The target is the phosphohistidine phosphatase SixA from Alteromonadales.

Target sequence: MQIYIMRHGQAEMMAYSDAERNLTDIGREESELMAKYLLKQKVSFDAVLISPYVRAQQTWESVSPFFEGITNIQTLPCLTPSGSARDTVDEIFALQAQGLKSILIVSHLPLVGYIVGELAPAAGVPAFSTSAVGHISLNDEDGFAQLLSLTTVPQIII

Starting minibinder sequence: SRLRELLAKLERLIRELRRRGADPLTVRALETPHRAAVVVARRGEANPEYLRSAEKIARILARAVRRFMRENGLEEYARRVLGV

Structure prediction before any mutation:
């Protein structure tokens, strides 16, 4: 199973509450650029798991036009900034057991790094820039996970 | 249940790998899906489809545990505990 862990795009500093902070125009553009890159690499998704926070939902809204036909899209409370990496990983294994081959997760710092560390301890807890995507391979035969890449927007502009 | 027994056997084998000084990062990588299988199995009380999911997680984990037991000279012990 292929697991793509994405940090939300750049968000505005000002909002009525943290959960309601919107993406900036740059944040939407970053997310679209990352989506185009992933599509060019022939990435696809069987399911999408998204934080309930507005900026994560808006990140998916910017990405979704490039990935049609996805019916399994879930908003998960465990993906909030203070959410649970353990609960997220438990859900990942449940999806693997259901036969899903590729998933996208849209979440926040520090949680995106903790999810990597929980799945693939040898990778540690990497830092994510906005709209960055970590690619983890979870082997369906032996259950070992490996961080294959962490792609950032500056890397794909070049 | 057969699933509960399998998960208990797998927990025993993972503990033995730790006691034998297996790589701590490898032990953590086995403990994570073991916890996931236990948690997903509990969901089976409300939705029986999760029991099938937990069984699949446990079968994949069993292959990984057997591999690491073999790499640590414990393959025969693992086969005996798992009943294979």
């Amino acid at each position: 199973m292929q697991i793509y862990i994405m940090r939300h795009g750049q968000a505005e500093m000002m909002a009525y509450s943290d959960a309601e902070r919107n993406l900036t125009d740059i944040g939407r553009e970053e997310s679209e650029l990352m989506a185009k890159y992933l599509l060019k690499q022939k990435v696809s998704f069987d399911a999408v798991l998204i934080s309930p926070y507005v900026r994560a939902q808006q990140t998916w809204e910017s990405v979704s036009p490039f990935f049609e036909g996805i019916t399994n899209i879930q908003t998960l409370p465990c993906l909030t900034p203070s959410g649970s990496a353990r609960d997220t990983v438990d859900e990942i294994f449940a999806l693997q057991a259901q036969g899903l081959k590729s998933i996208l997760i849209v979440s926040h710092l520090p949680l995106v790094g903790y999810i990597v560390g929980e799945l693939a301890p040898a990778a540690g807890v990497p830092a994510f820039s906005t709209s960055a995507v970590g690619h983890i391979s979870l082997n369906d035969e032996d259950g070992f996970a490996q961080l294959l890449s962490l792609t950032t927007v500056p890397q794909i502009i070049i | 249940s057969r699933l509960r027994e399998l998960l208990a056997k797998l927990e025993r084998l993972i503990r033995e790998l730790r006691r034998r000084g297996a790589d701590p990062l490898t032990v953590r990588a086995l403990e994570t899906p073991h916890r996931a299988a236990v948690v997903v199995a509990r969901r089976g009380e409300a939705n029986p489809e999760y029991l099938r999911s937990a069984e699949k997680i446990a079968r994949i984990l069993a292959r990984a545990v057997r591999r690491f037991m073999r790499e640590n000279g414990l393959e025969e012990y693992a086969r005996r505990v798992l009943g294979v």

All structures and outcomes here are computed predictions about the binding interface, and none has been measured.

In the starting design, Ile60 on the binder's helix 3 rests against target Asp142. True or false: with Ile60Leu, the binder is no longer predicted to bind as well? True, it binds less well in the model, and the starting design remains the running best. Leu60 only grazes target Asp140 and Glu141. The two side chains are the same size, so the difference probably lies in where they branch.

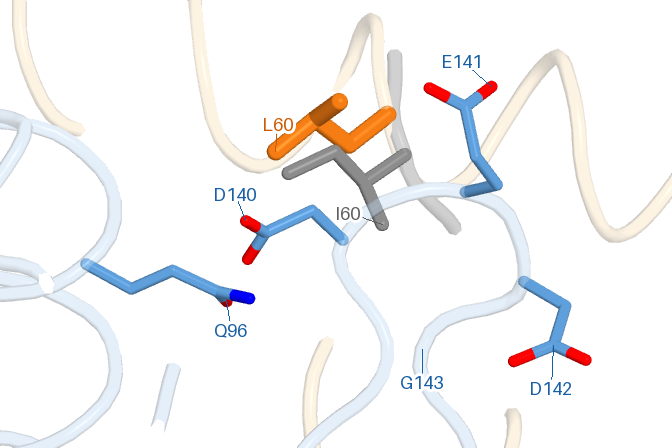
Ile60Leu near target Asp140, Glu141 and Asp142, with the old side chain gray, the new one orange and target residues blue. In every panel, a dashed line is a polar contact in that particular model; a bond that most other predictions lack is treated as absent in the text.

Binder Arg35, on helix 2, forms salt bridges with target Asp90 and Glu118, despite lying beside target Arg86. On helix 3, Arg63 hydrogen-bonds to the backbone of target Asp140 and Glu141, and Arg67 pairs with target Asp142. In your opinion, does Arg35Phe/Arg63Ala/Arg67Gln push predicted affinity up or down? Far down. The binder can no longer be placed reliably. Removing positive charges from an acidic surface's partner is the likely cause, though the share of each mutation is unknown.

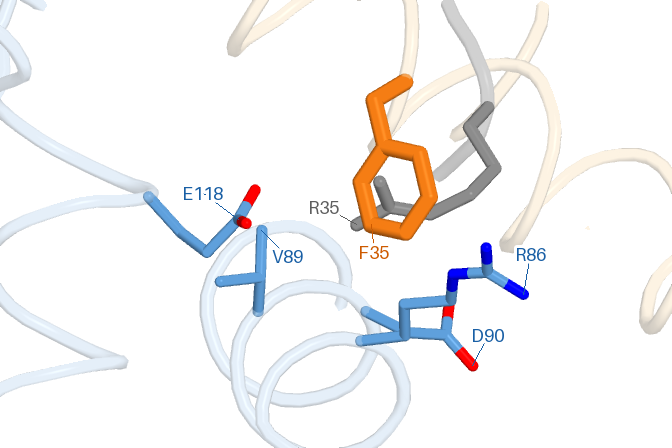
Arg35Phe with target Arg86, Asp90 and Glu118.

Binder Leu30, on helix 2, and Ala64, on helix 3, both touch target Phe144, and the alanine also meets target Asp142. Does Leu30Phe/Ala64Tyr enhance predicted binding? No, it greatly reduces it. Phe30 has no consistent partner, while Tyr64 lies along the target loop from Asp140 to Gly143 and hydrogen-bonds to its backbone. Among other changes, binder Arg67 loses its salt bridge and Arg63 its hydrogen bond to target Glu141, suggesting that the bulky tyrosine may displace useful neighbors.

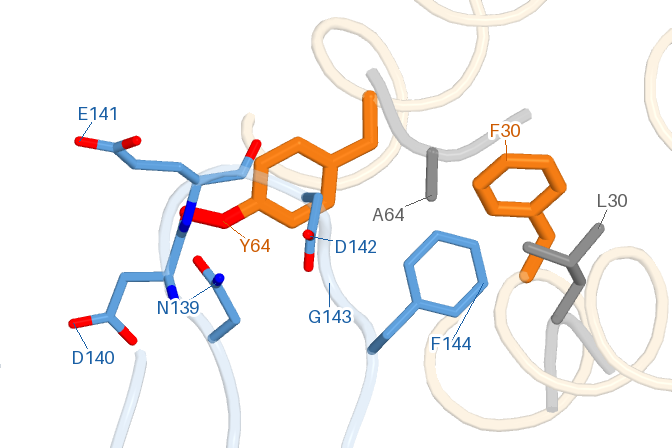
Ala64Tyr and Leu30Phe with target residues Asn139 to Phe144.

Binder Pro33, on helix 2, sits against target Phe93, while Ala64 and Phe68 on helix 3 contact target Phe144. Does Pro33Ile/Ala64Glu/Phe68Met do anything to predicted binding at all? Yes, it weakens it severely. No dependable arrangement of the complex emerges. Glu64 might be repelled by the target's acidic loop, but altered packing at either target ring could matter too.

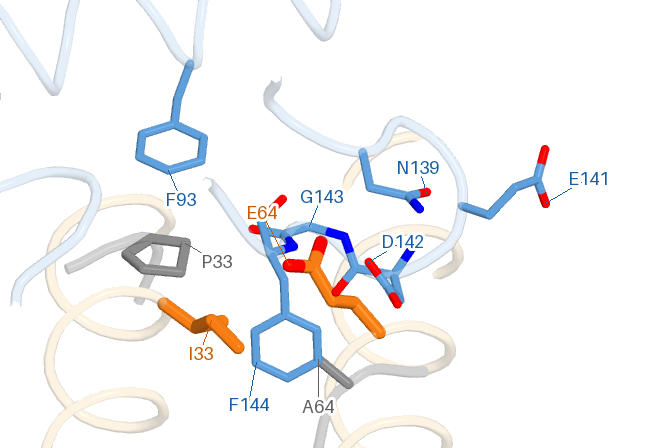
Ala64Glu and Pro33Ile, laid onto the earlier design's pose, with target Phe93, Asp142 and Phe144.

Binder Ala36, on helix 2, nestles against target Asp90 and Phe93, and Leu30 meets target Phe144. True or false: Leu30Phe/Ala36Gln is expected to bind less well than the running best? True, and by a wide margin. The binder's position becomes uncertain. Glutamine may not fit the alanine's space, although Leu30Phe was also part of an earlier large loss and may contribute.

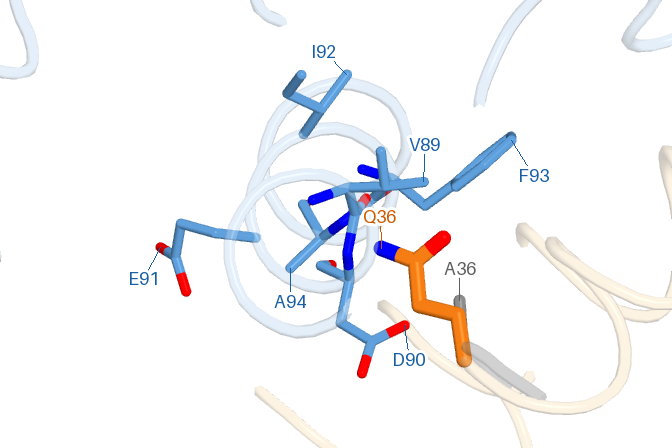
Ala36Gln, laid onto the earlier design's pose, with target residues Val89 to Ala94.

Binder Val39, on helix 2, touches target Asp90. Ala64 contacts target Asp142 and Phe144, and Arg67 pairs with that same Asp142. Would you expect Val39Arg/Ala64Val/Arg67Leu to push computed affinity up or down? Down. Arg39 forms salt bridges with target Asp87 and Asp90, and new packing appears elsewhere, but Val64 keeps only target Asp142 and Leu67 has no lasting contact. The gains apparently fail to repay what is lost along the target loop.

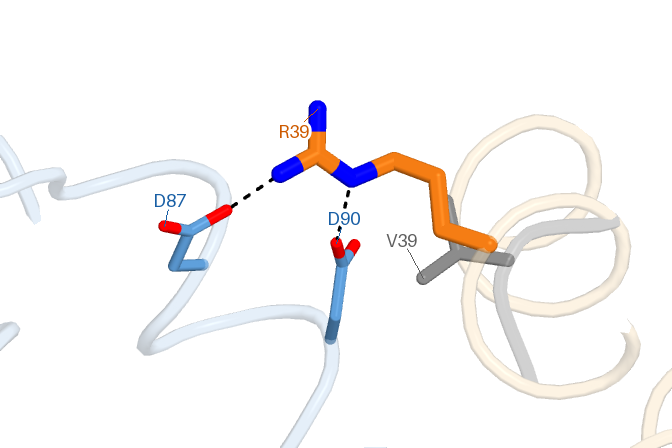
Val39Arg with target Asp87 and Asp90.

Binder Thr32, on helix 2, brushes target Val89, Phe93 and Glu118, while Ile57, on helix 3, lies against target Phe93 and Ala97. Does Thr32Ser/Ile57Arg enhance modelled binding? No, it reduces it sharply. Ser32 makes only faint contacts, and Arg57 trades the isoleucine's packing for a hydrogen bond to target Gln96. The binder shifts, gaining contacts at target Ala97 and Gln98, but its Pro33 leaves target Phe93 and its Arg35 loses target Glu118. A charged side chain probably suits this nonpolar patch poorly, though it is not tested alone.

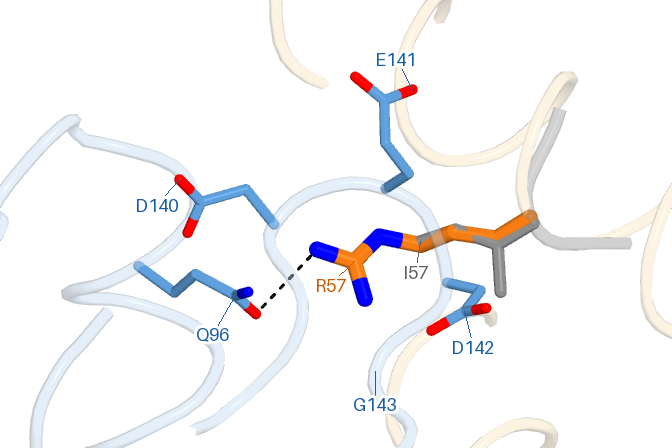
Ile57Arg, with the old binder laid onto the new pose, near target Gln96 and Asp140 to Gly143.

Binder Ala36 contacts target Asp90 and Phe93. On helix 3, Tyr50 just reaches target Gln98 and Phe68 rests on target Phe144. Does Ala36Gly/Tyr50Lys/Phe68Met change predicted binding at all? Yes, it weakens it greatly. The resulting model is too uncertain for contacts to be read. Glycine removes a packing methyl group and can loosen a helix, but either of the other mutations could also be responsible.

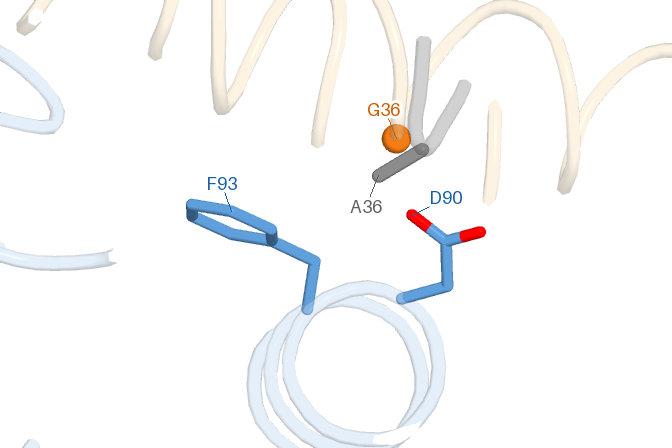
Ala36Gly with target Asp90 and Phe93.

Binder Leu25, on helix 2, covers target Pro121 and Ala122, and Ser53, on helix 3, skims target Ala94, Ala97 and Gln98. True or false: with Leu25Tyr/Ser53Ile, predicted binding falls short of the running best? False, it improves, and both mutations are carried forward. Tyr25 keeps the leucine's partners, while Ile53 settles against target Ala94 and Gln98. Aromatic rings often stack well on proline, and isoleucine may fill space that serine leaves empty, so either could supply the gain.

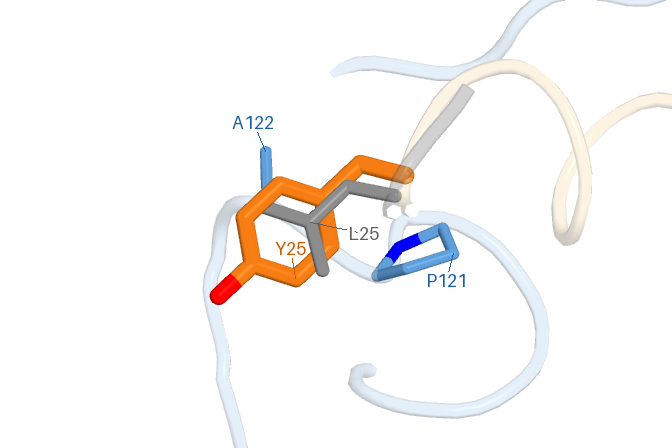
Leu25Tyr with target Pro121 and Ala122.

In the new running best, binder Ala29 on helix 2 touches target Phe144. What is your view: does Ala29Ile move predicted affinity up or down? Down. Ile29 reaches target Pro121 as well as Phe144, so the contacts alone do not explain the drop. Its branched shape may sit awkwardly here.

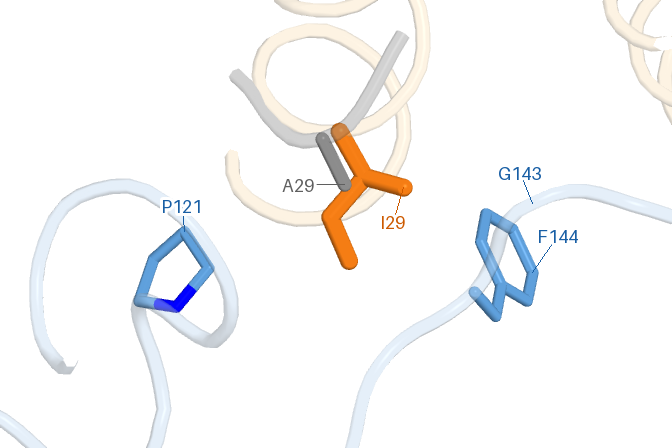
Ala29Ile with target Pro121, Gly143 and Phe144.

Binder Ala29 meets target Phe144, Thr32 now leans on target Phe93, and Arg67 pairs with target Asp142. Does Ala29Arg/Thr32Val/Arg67Gly enhance computed binding? No, it reduces it substantially. The prediction finds no trustworthy placement for the binder. Losing the salt bridge at position 67 is a plausible contributor, as in earlier trials, but cannot be separated from the changes on helix 2.

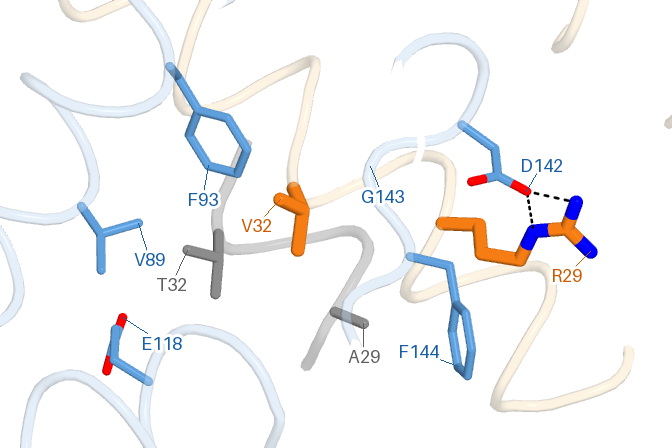
Thr32Val and Ala29Arg with target Val89, Phe93, Glu118 and Phe144.

Binder Ala29 still offers only a methyl group to target Phe144. Does Ala29Gln do anything to predicted binding? Yes, it strengthens it, and the mutation joins the running best. Gln29 contacts target Pro121 and Phe144, as isoleucine does, but also hydrogen-bonds to the backbone of target Ala145. That bond, made by a flexible side chain with a neutral polar tip, probably accounts for the difference.

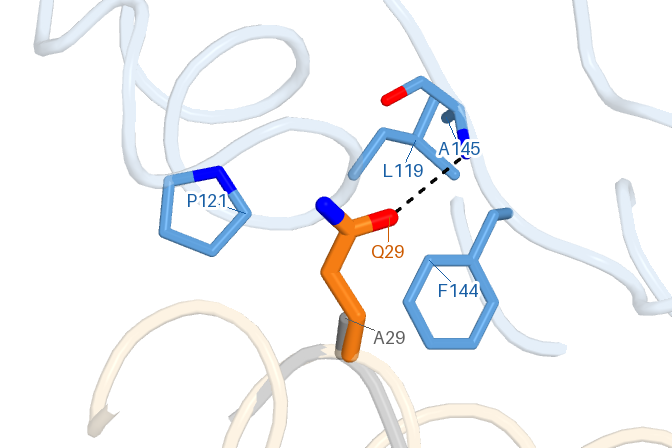
Ala29Gln with target Pro121, Phe144 and Ala145.

Binder Tyr25 lies over target Pro121 and Ala122, and Lys56, on helix 3, rests on target Ala97. True or false: Tyr25Phe/Lys56Trp is predicted to bind less well than the running best? True, far less well. Both new residues keep the same partners, leaving the loss unexplained by contacts. The tyrosine's hydroxyl or the lysine's charge may matter, or tryptophan may be too bulky.

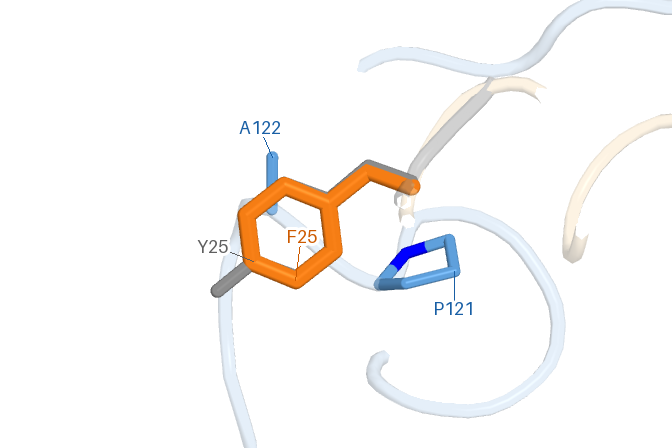
Tyr25Phe with target Pro121 and Ala122.

Binder Ala36 fits against target Asp90 and Phe93, while Arg63 holds the backbone of target Asp140 and Glu141. Do you think Ala36Tyr/Arg63Tyr sends modelled affinity up or down? Steeply down. The complex no longer has a well-defined arrangement. Tyrosine may be too large for position 36, and at position 63 it is unlikely to reproduce arginine's hydrogen bonds.

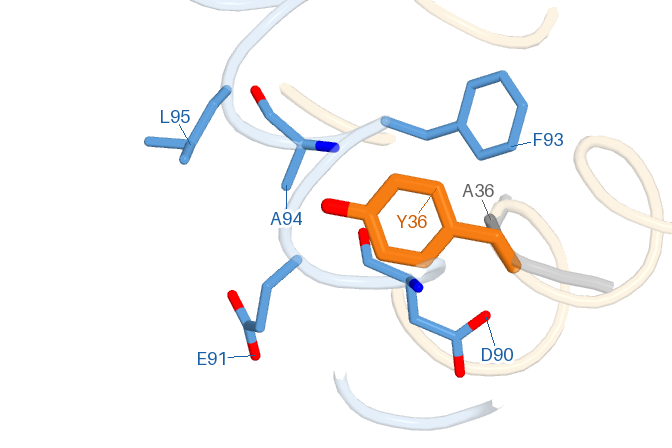
Ala36Tyr, laid onto the earlier design's pose, with target Asp90, Phe93 and Ala94.

On the binder's helix 2, Arg28 lies against target Pro121 and Val40 lightly touches target Asp90 and Ala94. Does Arg28Lys/Val40Asn enhance predicted binding? No, it reduces it. Lys28 keeps target Pro121 and adds a salt bridge to target Glu118, and Asn40 stays marginal, but binder Val39 loses its contact with target Asp90. That loss, or asparagine's poor suitability for helices, may outweigh the new charge pair.

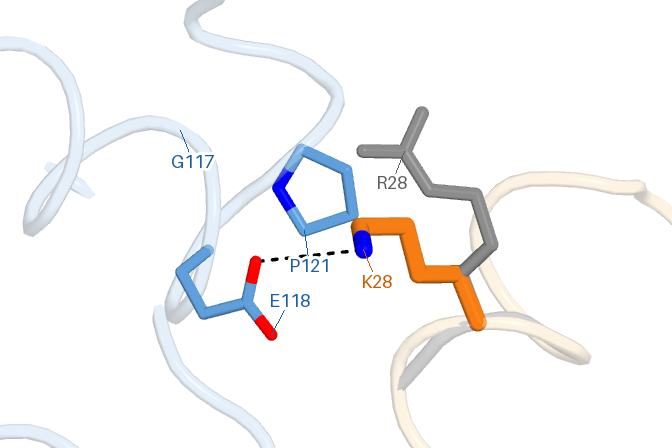
Arg28Lys with target Gly117, Glu118 and Pro121.

Binder Ala64 touches target Asp142 and Phe144, Arg67 pairs with target Asp142, and Phe68 has no stable partner in the running best. Does Ala64Gly/Arg67Lys/Phe68Val affect predicted binding at all? Yes, it strengthens it, and all three mutations are kept. Gly64 only grazes the target, Lys67 preserves the salt bridge while lying against target Asp142, and Val68 meets target Phe144. Binder Ile60 also gains contact with target Gln96, and Arg63 gains a salt bridge to target Glu141. Smaller side chains may let helix 3 fit the loop more closely, though no single mutation can be credited.

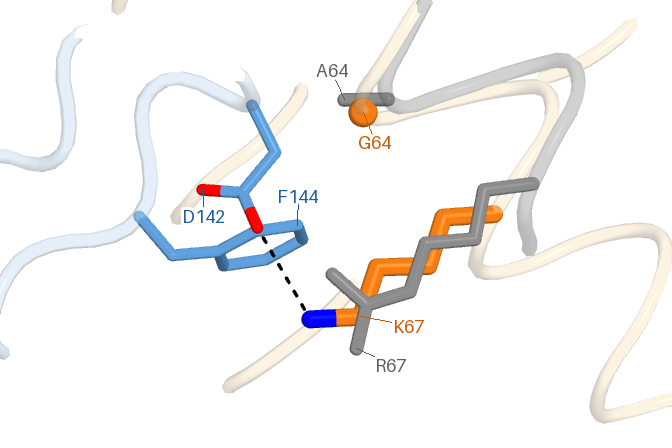
Arg67Lys and Ala64Gly with target Asp142 and Phe144.

This last design is the best overall. It carries Leu25Tyr/Ala29Gln/Ser53Ile/Ala64Gly/Arg67Lys/Phe68Val, has a confidently modelled interface and is predicted to bind far better than the start.

Final sequence: SRLRELLAKLERLIRELRRRGADPYTVRQLETPHRAAVVVARRGEANPEYLRIAEKIARILARGVRKVMRENGLEEYARRVLGV

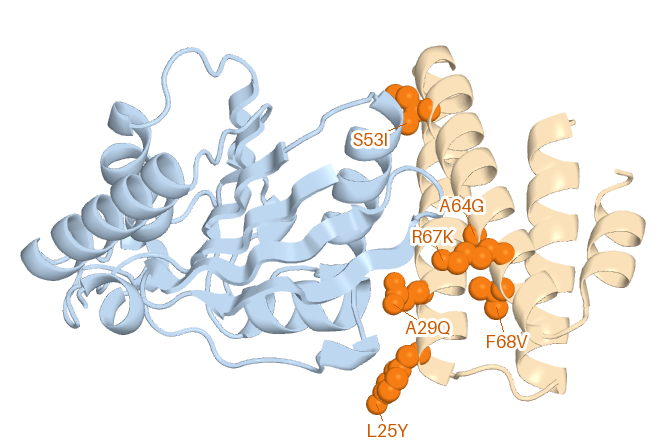
The whole final complex, with the target pale blue, the binder pale orange and side chains that differ from the start as orange spheres.

The predictions favor a binder that combines close nonpolar packing with positive charges facing the target's acidic residues. On helix 2, Arg35 pairs with target Asp90 and Glu118, and Arg43 with target Glu91. On helix 3, Arg63 and a lysine or arginine at position 67 hold the target loop from Asp140 to Asp142. Every variant that removes one of the charges at 35, 63 or 67 fares worse, though always alongside other mutations.

For packing, the favored design sets Thr32, Pro33, Ala36 and Ile57 around target Phe93, and Thr26, Gln29, Leu30 and Val68 around target Phe144. Single mutations give the clearest preferences: glutamine at 29, where it can bond to the target backbone, and isoleucine over leucine at 60. Tyr25 over target Pro121 and Ile53 against target Ala94 and Gln98 are favored as a pair.

With less certainty, since the evidence comes from combined mutations, the predictions favor keeping alanine at 36, a very small residue at 64 and a nonpolar one at 57. They argue against bulk or negative charge beside the acidic loop, and against adding contacts for their own sake, since several variants gain a salt bridge or hydrogen bond and still lose predicted affinity.